One leucine stands out on this target, a bacterial DUF1844 domain-containing protein. It lies in a loop just ahead of a helix, where both chains of the starting antibody Fv close around it.

Target: MKSEEVGSKPGSENQADEKLLALDFSTFVLSLSTTALYQMGRVPDPETGAKIEPNRVIAQQTIDTIEMLREKTRGNLEPDEAKLIDSLLYELRLQFVEPAD

Starting Fv: VH: QVQLQQSGPGLVKPSQTLSLTCGISGDSISTARTYWNWLRQSPSRGLEWLGRTANSESGSNDYAVSMKSRITINPDTSRNQFSLQLNSVTPEDTAVYYCARERWISRPVFATIIDVWGRGTLVTVSS VL: QSVLTQPPSASGTPGQRVTISCSGSSSNSVIFWINWYQQVPGKPPKLLIYYNNNRPSGVSDRFSGSKSGTSASLAISGLQSEDEADYYCEAYRIFSGENVFGGGTKLTVL

Modelled complex:
């Protein structure tokens, strides 16, 4: 058994509440990337903590959606936004061809 | 309110297995959007994330690439605790080990925070 | 090497504003949401700022965070002696599932 109660209790622990992130181009393409990763079985289900059996057909469709956005926005992105969507597509395609486990 | 309590030996011989346990009070290991982590801290390496286990026994674990060959983290839902096993330790594994709660509280992007930390356990690897 | 680079030390006098930087180390790194932790000597880290610029309840509004591109900053206004601590930035890497920490910044209050 623990002997004595720890000295003075700290105040309330720092608490972070659920956060609905502001929507901008970067957050939007990041959310699509999260969806693709979930569909590839690489991001866990929020309720169960389990990763699903990969659904490569749907994941490819999500990756293709991101590619379409890159094409439709060509010439109209801030430098950081352009670098982001390029990096996301590169990483998603790498993950898509890499064997799960 | 939520507290993590670590237990395990503070001295481990080289080539042996480091084993620690983290008990959870004020929360359930099965809480949704919640992941249970081990980290460590040493003067030479700073803070290092070692891995996480999911909130259920059917969930998947993630481990740091550098640790994958030696590490296991297991949830124990019946005891509301989770464990760390690190095989084949060397003196370079000497560190303060922390268990911690990680939460996914963002929408719509998967991004996590580590909001509750145990007090830490110094583990020395020495003959 | 660390994916996130912090200066090893920072200092200021009481009442000053101090900033601590946290930079991504690779042009191909995908790092968007920076969390900050305060570690008082002898204690575990404690969440200070999350998702770039949000304060948990219980954290003074003297602490603020910002991010531009892969570069993030923690600002402490009205510096007090109790702010003397180590400060770590951290990011969840979505593609690897890893949490990565900066090397930490030791803040000294002169």
């Amino acid at each position: 058994m623990k002997s004595e109660e720890v000295g003075s209790k700290p105040g309330s622990e720092n608490q972070a509440d659920e956060k609905l992130l502001a929507l901008d181009f970067s957050t939007f393409v990041l959310s699509l990337s999260t969806t693709a990763l979930y569909q590839m079985g690489r991001v866990p289900d929020p309720e169960t903590g389990a990763k699903i059996e990969p659904n490569r057909v749907i994941a490819q469709q999500t990756i293709d959606t991101i590619e379409m956005l890159r094409e439709k926005t060509r010439g109209n992105l801030e430098p950081d936004e352009a670098k982001l969507i390029d990096s996301l597509l590169y990483e998603l395609r790498l993950q898509f061809v890499e064997p799960a486990d | 309110q939520v507290q993590l309590q670590q237990s395990g030996p503070g001295l481990v011989k080289p080539s042996q297995t480091l084993s620690l346990t983290c008990g959870i009070s004020g929360d359930s290991i099965s809480t949704a959007r919640t992941y249970w982590n081990w980290l460590r801290q040493s003067p030479s390496r700073g803070l290092e994330w070692l891995g996480r286990t999911a909130n259920s026994e059917s969930g998947s674990n993630d481990y740091a690439v550098s640790m994958k060959s030696r590490i296991t983290i297991n949830p124990d839902t019946s005891r509301n605790q989770f464990s760390l096993q690190l095989n084949s330790v060397t003196p370079e594994d000497t560190a303060v080990y922390y268990c911690a709660r990680e939460r996914w509280i963002s929408r719509p992007v998967f991004a996590t925070i580590i909001d509750v930390w145990g007090r830490g356990t110094l583990v020395t690897v020495s003959s | 090497q660390s994916v996130l680079t912090q200066p090893p030390s920072a200092s200021g006098t009481p009442g000053q504003r101090v900033t601590i930087s946290c930079s991504g180390s690779s042009s191909n790194s995908v790092i968007f949401w920076i969390n900050w932790y305060q570690q008082v000597p002898g204690k575990p880290p404690k969440l200070l700022i999350y998702y770039n610029n949000n304060r948990p309840s219980g954290v003074s509004d003297r602490f603020s965070g910002s991010k531009s591109g892969t570069s993030a900053s923690l600002a402490i206004s009205g510096l007090q002696s109790e702010d003397e601590a180590d400060y770590y930035c951290e990011a969840y890497r979505i593609f690897s599932g890893e949490n990565v920490f900066g090397g930490g910044t030791k803040l000294t209050v002169l």

That leucine is L21. Target residues have no prefix, while H: and L: mark the antibody's heavy and light chains, each numbered sequentially. Every mutant is compared with the parent, the best design so far. All structures and outcomes here come from computation, with no experiment behind them.

Problem: H:W104, in CDR-H3, rests on P46. What does H:W104I do?

Solution: It ranks worse. Isoleucine still reaches P46, but probably covers the proline less well than a flat ring.

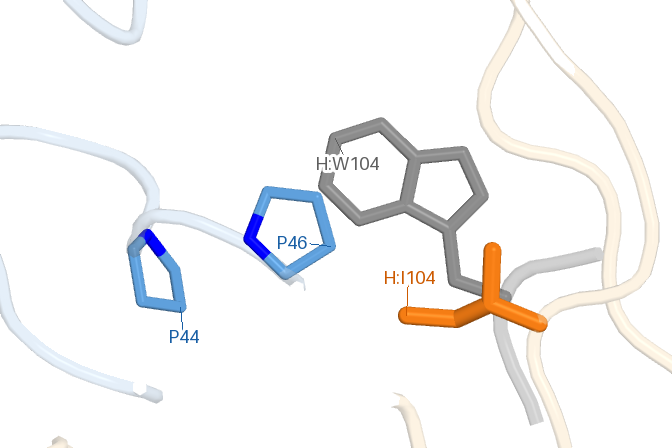
H:W104I near P44 and P46, with the old side chain gray, the new one orange and target residues blue. The close-ups each come from a single predicted structure, whose polar contacts are dashed; the discussion ignores those that don't recur across predictions.

Problem: L:F32, in CDR-L1, lies against the helical residues L30 and L84. How does L:F32L fare?

Solution: The mutant is predicted to bind better and becomes the parent. Leucine only grazes that pair, while L:I94 gains contact with L30. A smaller side chain may let its neighbors settle.

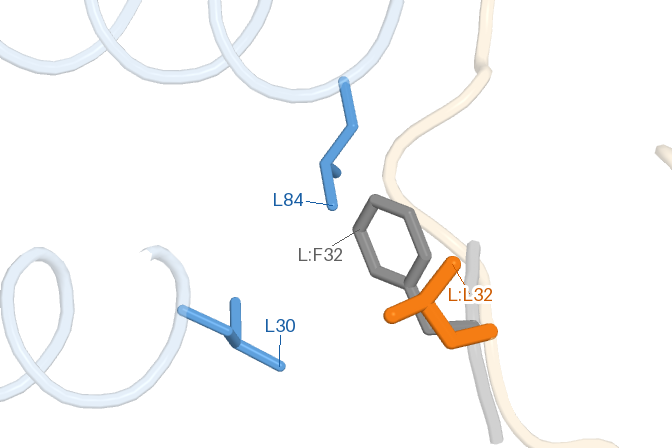
L:F32L beside L30 and L84.

Problem: H:R107 forms a salt bridge with E18 and backbone hydrogen bonds with K19 and L21. Framework residue L:Y50 touches A16 and bonds to D17's backbone, while H:S28 has no lasting contact. What about H:S28G, H:R107G and L:Y50F together?

Solution: They are predicted to be harmful. Glycine barely reaches L21, phenylalanine meets A16 and L20, and the antibody shifts. Losing the charge and the tyrosine hydroxyl could both matter.

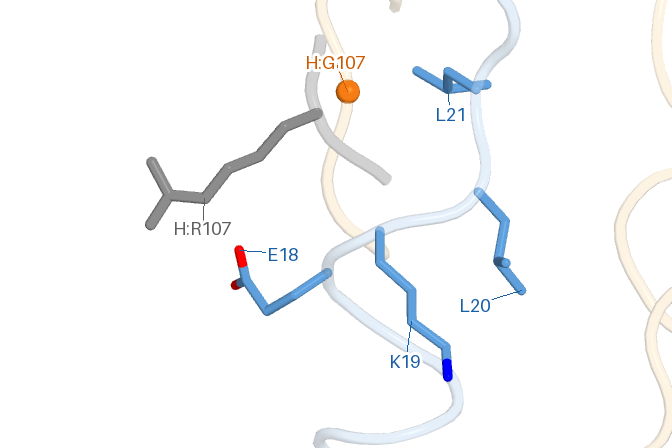
H:R107G beside E18, K19, L20 and L21.

Problem: H:S106, in CDR-H3, sits against L21. What follows from H:S106N?

Solution: A weaker binder is expected. Asparagine keeps L21 and adds a hydrogen bond to K19's backbone, but H:I105 loses A16 and H:F110 loses L21. The larger group may unsettle the loop.

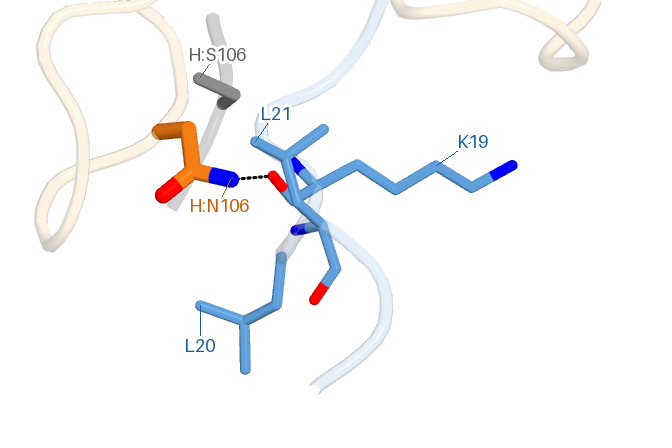
H:S106N beside K19, L20 and L21.

Problem: H:A32, in CDR-H1, touches E47. How does H:A32Y compare?

Solution: It ranks far worse. Tyrosine hydrogen-bonds to E47, but the antibody moves and H:R33 stops packing against P46 and E47. The ring is probably too bulky here.

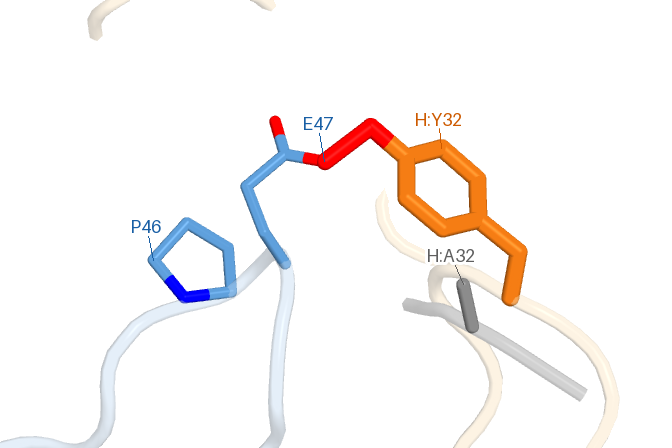
H:A32Y beside P46 and E47.

Problem: H:R107 pairs with E18, H:V109 touches P46, and H:D27 has no stable contact. What do H:D27Q, H:R107Y and H:V109I do?

Solution: Predicted binding is much worse. Tyrosine lies on L20 without the salt bridge, and isoleucine meets L21, L30 and S31, while H:F110 loses L21 and T27. Removing the charge is again a suspect, though not isolated.

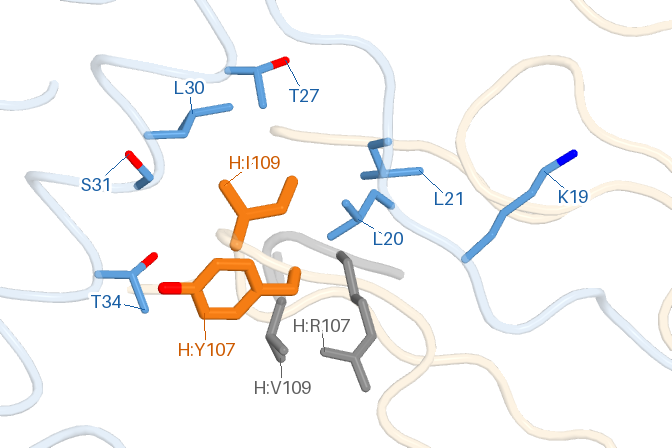
H:R107Y and H:V109I among K19, L20, L21, L30 and S31.

Problem: H:S28, in CDR-H1, makes no lasting target contact. What is the effect of H:S28T?

Solution: The mutant ranks worse. Threonine makes none either, and distant L:I94 loses L30. The contacts offer no clear explanation.

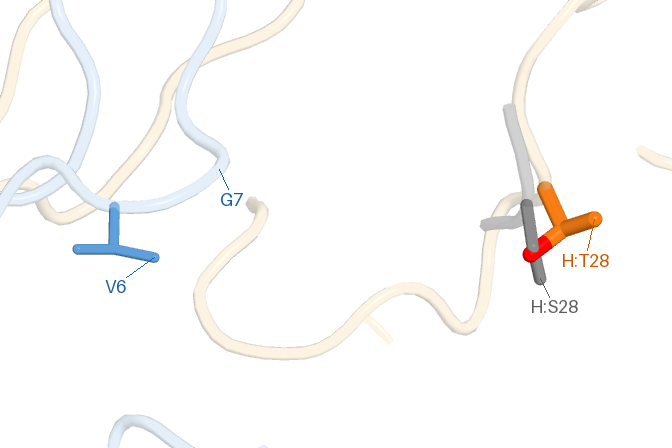
H:S28T with V6 and G7.

Problem: H:S58 brushes A50, H:I105 touches A16 and bonds to K19's backbone, and L:W33 covers L21, T27 and L30. How do H:S58K, H:I105L and L:W33F fare?

Solution: The trio is predicted to be helpful, and this mutant becomes the parent. Lysine has no stable contact, leucine packs against A16 and E18, and phenylalanine keeps only L21. H:R107 loses its backbone bonds. A better fit along the loop is plausible, but no single mutation can take the credit.

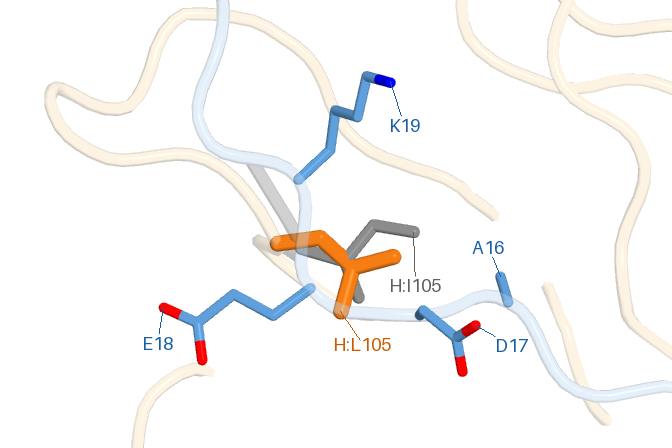
H:I105L beside A16, D17, E18 and K19.

Problem: H:S56, in CDR-H2, grazes T48. What happens with H:S56A?

Solution: It is predicted to bind worse. Alanine grazes T48 too, but H:S60 loses G49 and K51, and H:R33 no longer packs against P46. The hydroxyl may help shape CDR-H2.

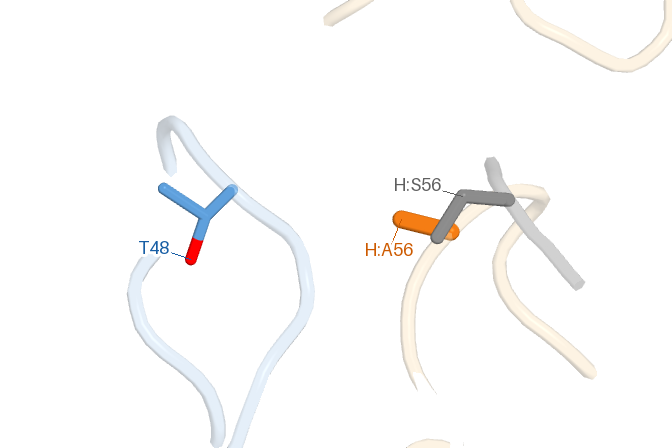
H:S56A beside T48.

Problem: H:L105 touches A16 and E18, H:F110 covers L21, L30 and S31, and L:P56 rests on N14 and Q15. What about H:L105F, H:F110L and L:P56N?

Solution: This combination ranks worse. H:L110 keeps the same partners, but H:F105 and L:N56 have no lasting contacts. A looser hold on the N14–E18 stretch may be responsible.

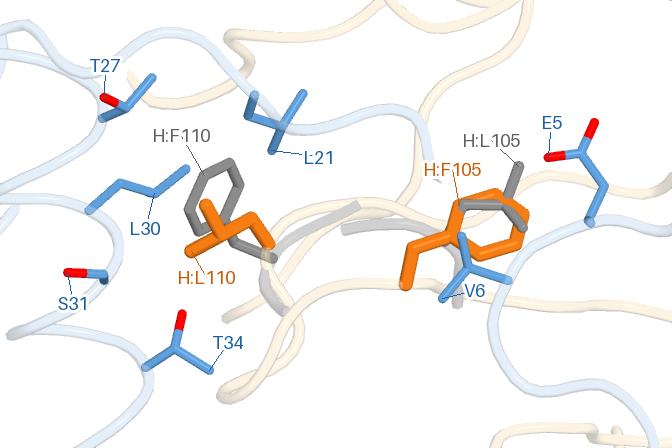
H:F110L and H:L105F with E5, V6, L21, L30 and S31.

Problem: L:F95, in CDR-L3, nestles among L37, L88, E91, L92 and Q95. H:S60 holds G49 and K51, and H:I113 brushes A16. What do H:S60N, H:I113F and L:F95Y do?

Solution: A much weaker binder is expected. Tyrosine loses L88, L92 and a backbone bond to Q95, asparagine loses its grip, H:F113 still only brushes A16, and the antibody shifts. A hydroxyl may suit this leucine-rich patch poorly, though the damage could be shared.

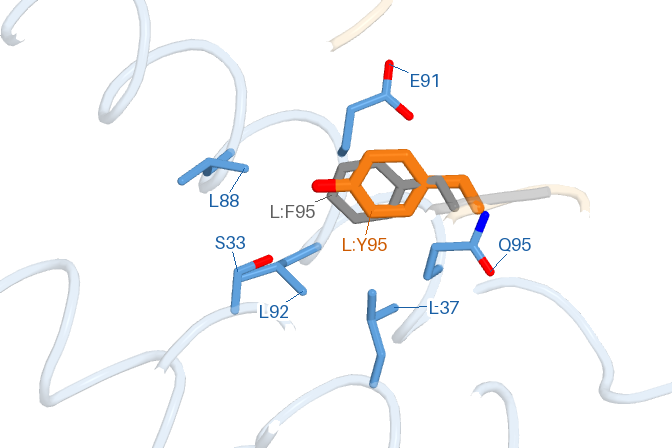
L:F95Y among L37, L88, E91, L92 and Q95.

Problem: H:R107 pairs with E18, H:V109 touches P46, and L:Y51 lies on K19. How do H:R107K, H:V109R and L:Y51W compare?

Solution: Together they are predicted to be harmless, with no real gain, so the parent stays. Lysine trades the salt bridge for packing on E18 and L20 and backbone bonds to K19 and L21. Arginine keeps P46 and pairs with E47, and tryptophan keeps K19. Gains and losses may cancel.

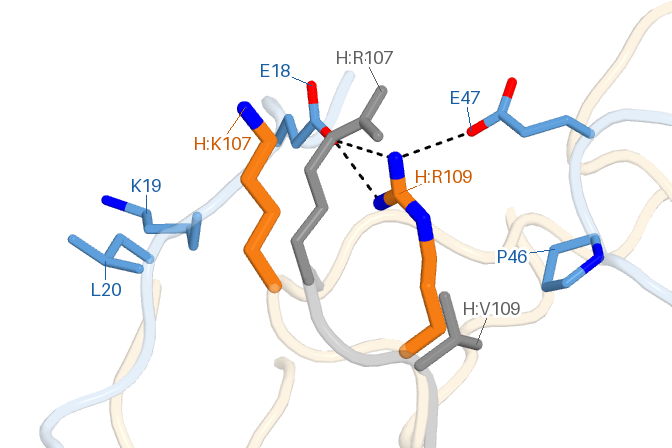
H:R107K and H:V109R with E18, K19, L20, P46 and E47.

Problem: H:L105 touches A16 and E18, L:L32 now meets S26, L30 and L84, and L:Y51 lies on K19. What follows from H:L105M, L:L32F and L:Y51W?

Solution: The mutant ranks worse. Methionine adds D17 and a backbone bond to K19, tryptophan adds L21, and phenylalanine swaps L84 for T27. The antibody shifts, and H:F110 loses L21 and L30. Crowding is plausible and would fit the earlier preference for L:L32.

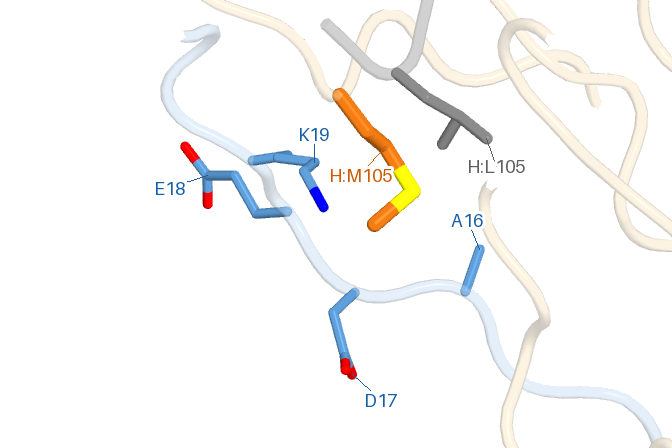
H:L105M beside A16, D17, E18 and K19.

Problem: H:A54 sits on G49, H:P108 sits on S31, and L:S26 grazes K83. What about H:A54T, H:P108S and L:S26G?

Solution: They are predicted to be harmful. Threonine keeps G49, but neighboring H:N55 loses its bond to E47's backbone. Serine barely reaches S31, and glycine has no stable contact. These small losses may add up.

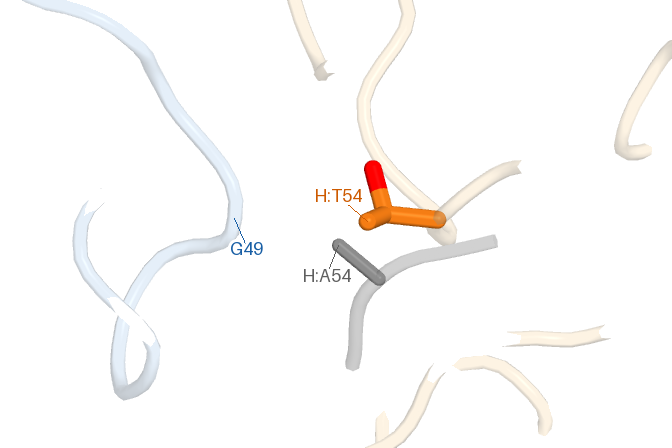
H:A54T beside G49.

Problem: L:F95 fills the patch around L37, L88 and L92. What does L:F95G do alone?

Solution: It is predicted to bind far worse. Glycine only skims L37, E91 and Q95, and L:I94 loses L37 as well. The ring's hydrophobic packing appears to anchor this side of the interface.

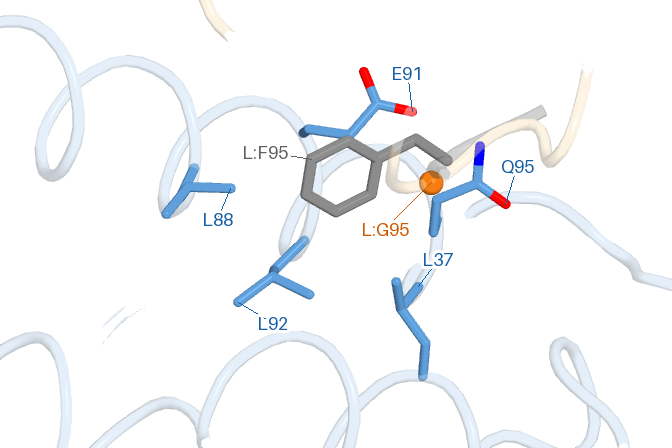
L:F95G among L37, L88, E91, L92 and Q95.

Problem: H:P108, in CDR-H3, rests on S31. How does H:P108N fare?

Solution: It ranks about the same, and the parent is kept. Asparagine packs against L20 and L21 and bonds to L21's backbone, while H:R33 loses its salt bridge to E47 and H:F110 loses L21. The trade seems roughly even.

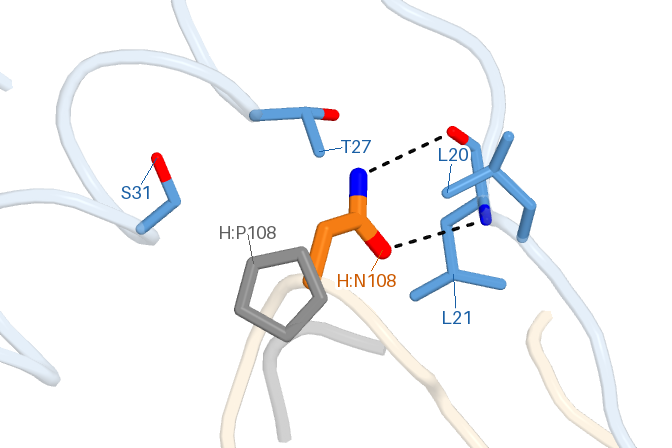
H:P108N with L20, L21, T27 and S31.

The best design carries L:F32L, H:S58K, H:I105L and L:W33F. It ranks better than the start, and its modelled interface is moderately confident.

Final Fv: VH: QVQLQQSGPGLVKPSQTLSLTCGISGDSISTARTYWNWLRQSPSRGLEWLGRTANSEKGSNDYAVSMKSRITINPDTSRNQFSLQLNSVTPEDTAVYYCARERWLSRPVFATIIDVWGRGTLVTVSS VL: QSVLTQPPSASGTPGQRVTISCSGSSSNSVILFINWYQQVPGKPPKLLIYYNNNRPSGVSDRFSGSKSGTSASLAISGLQSEDEADYYCEAYRIFSGENVFGGGTKLTVL

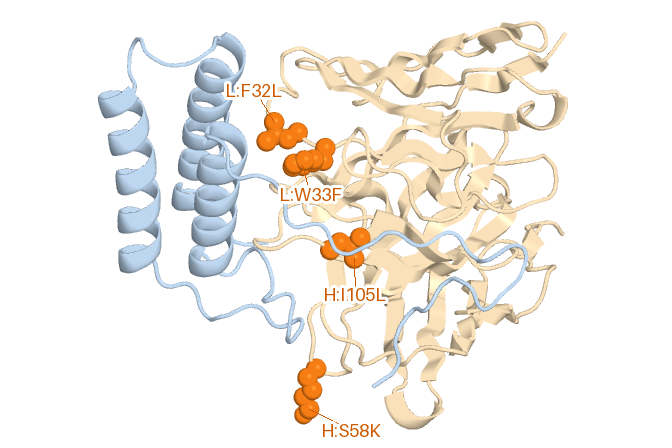
The final complex, with the target pale blue, the antibody pale orange and side chains that differ from the start as orange spheres.

On the target's helices, the predictions favor hydrophobic side chains of the right size: phenylalanine at L:95 against L37, L88 and L92, and leucine at L:32 against L30 and L84. L21 is enclosed by H:S106, H:F110 and L:F33. Along the rest of that loop, the favored design has leucine at H:105 and a positive residue at H:107 near E18, though evidence for both comes only from combined mutations.

Around P44–K51, the predictions favor keeping tryptophan at H:104, alanine at H:32 and serine at H:56, with H:R33 and H:D62 pairing with E47 and K51. They disfavor stripping the ring from L:95 or adding bulk at H:32 or H:106, where a new hydrogen bond comes with lost packing nearby.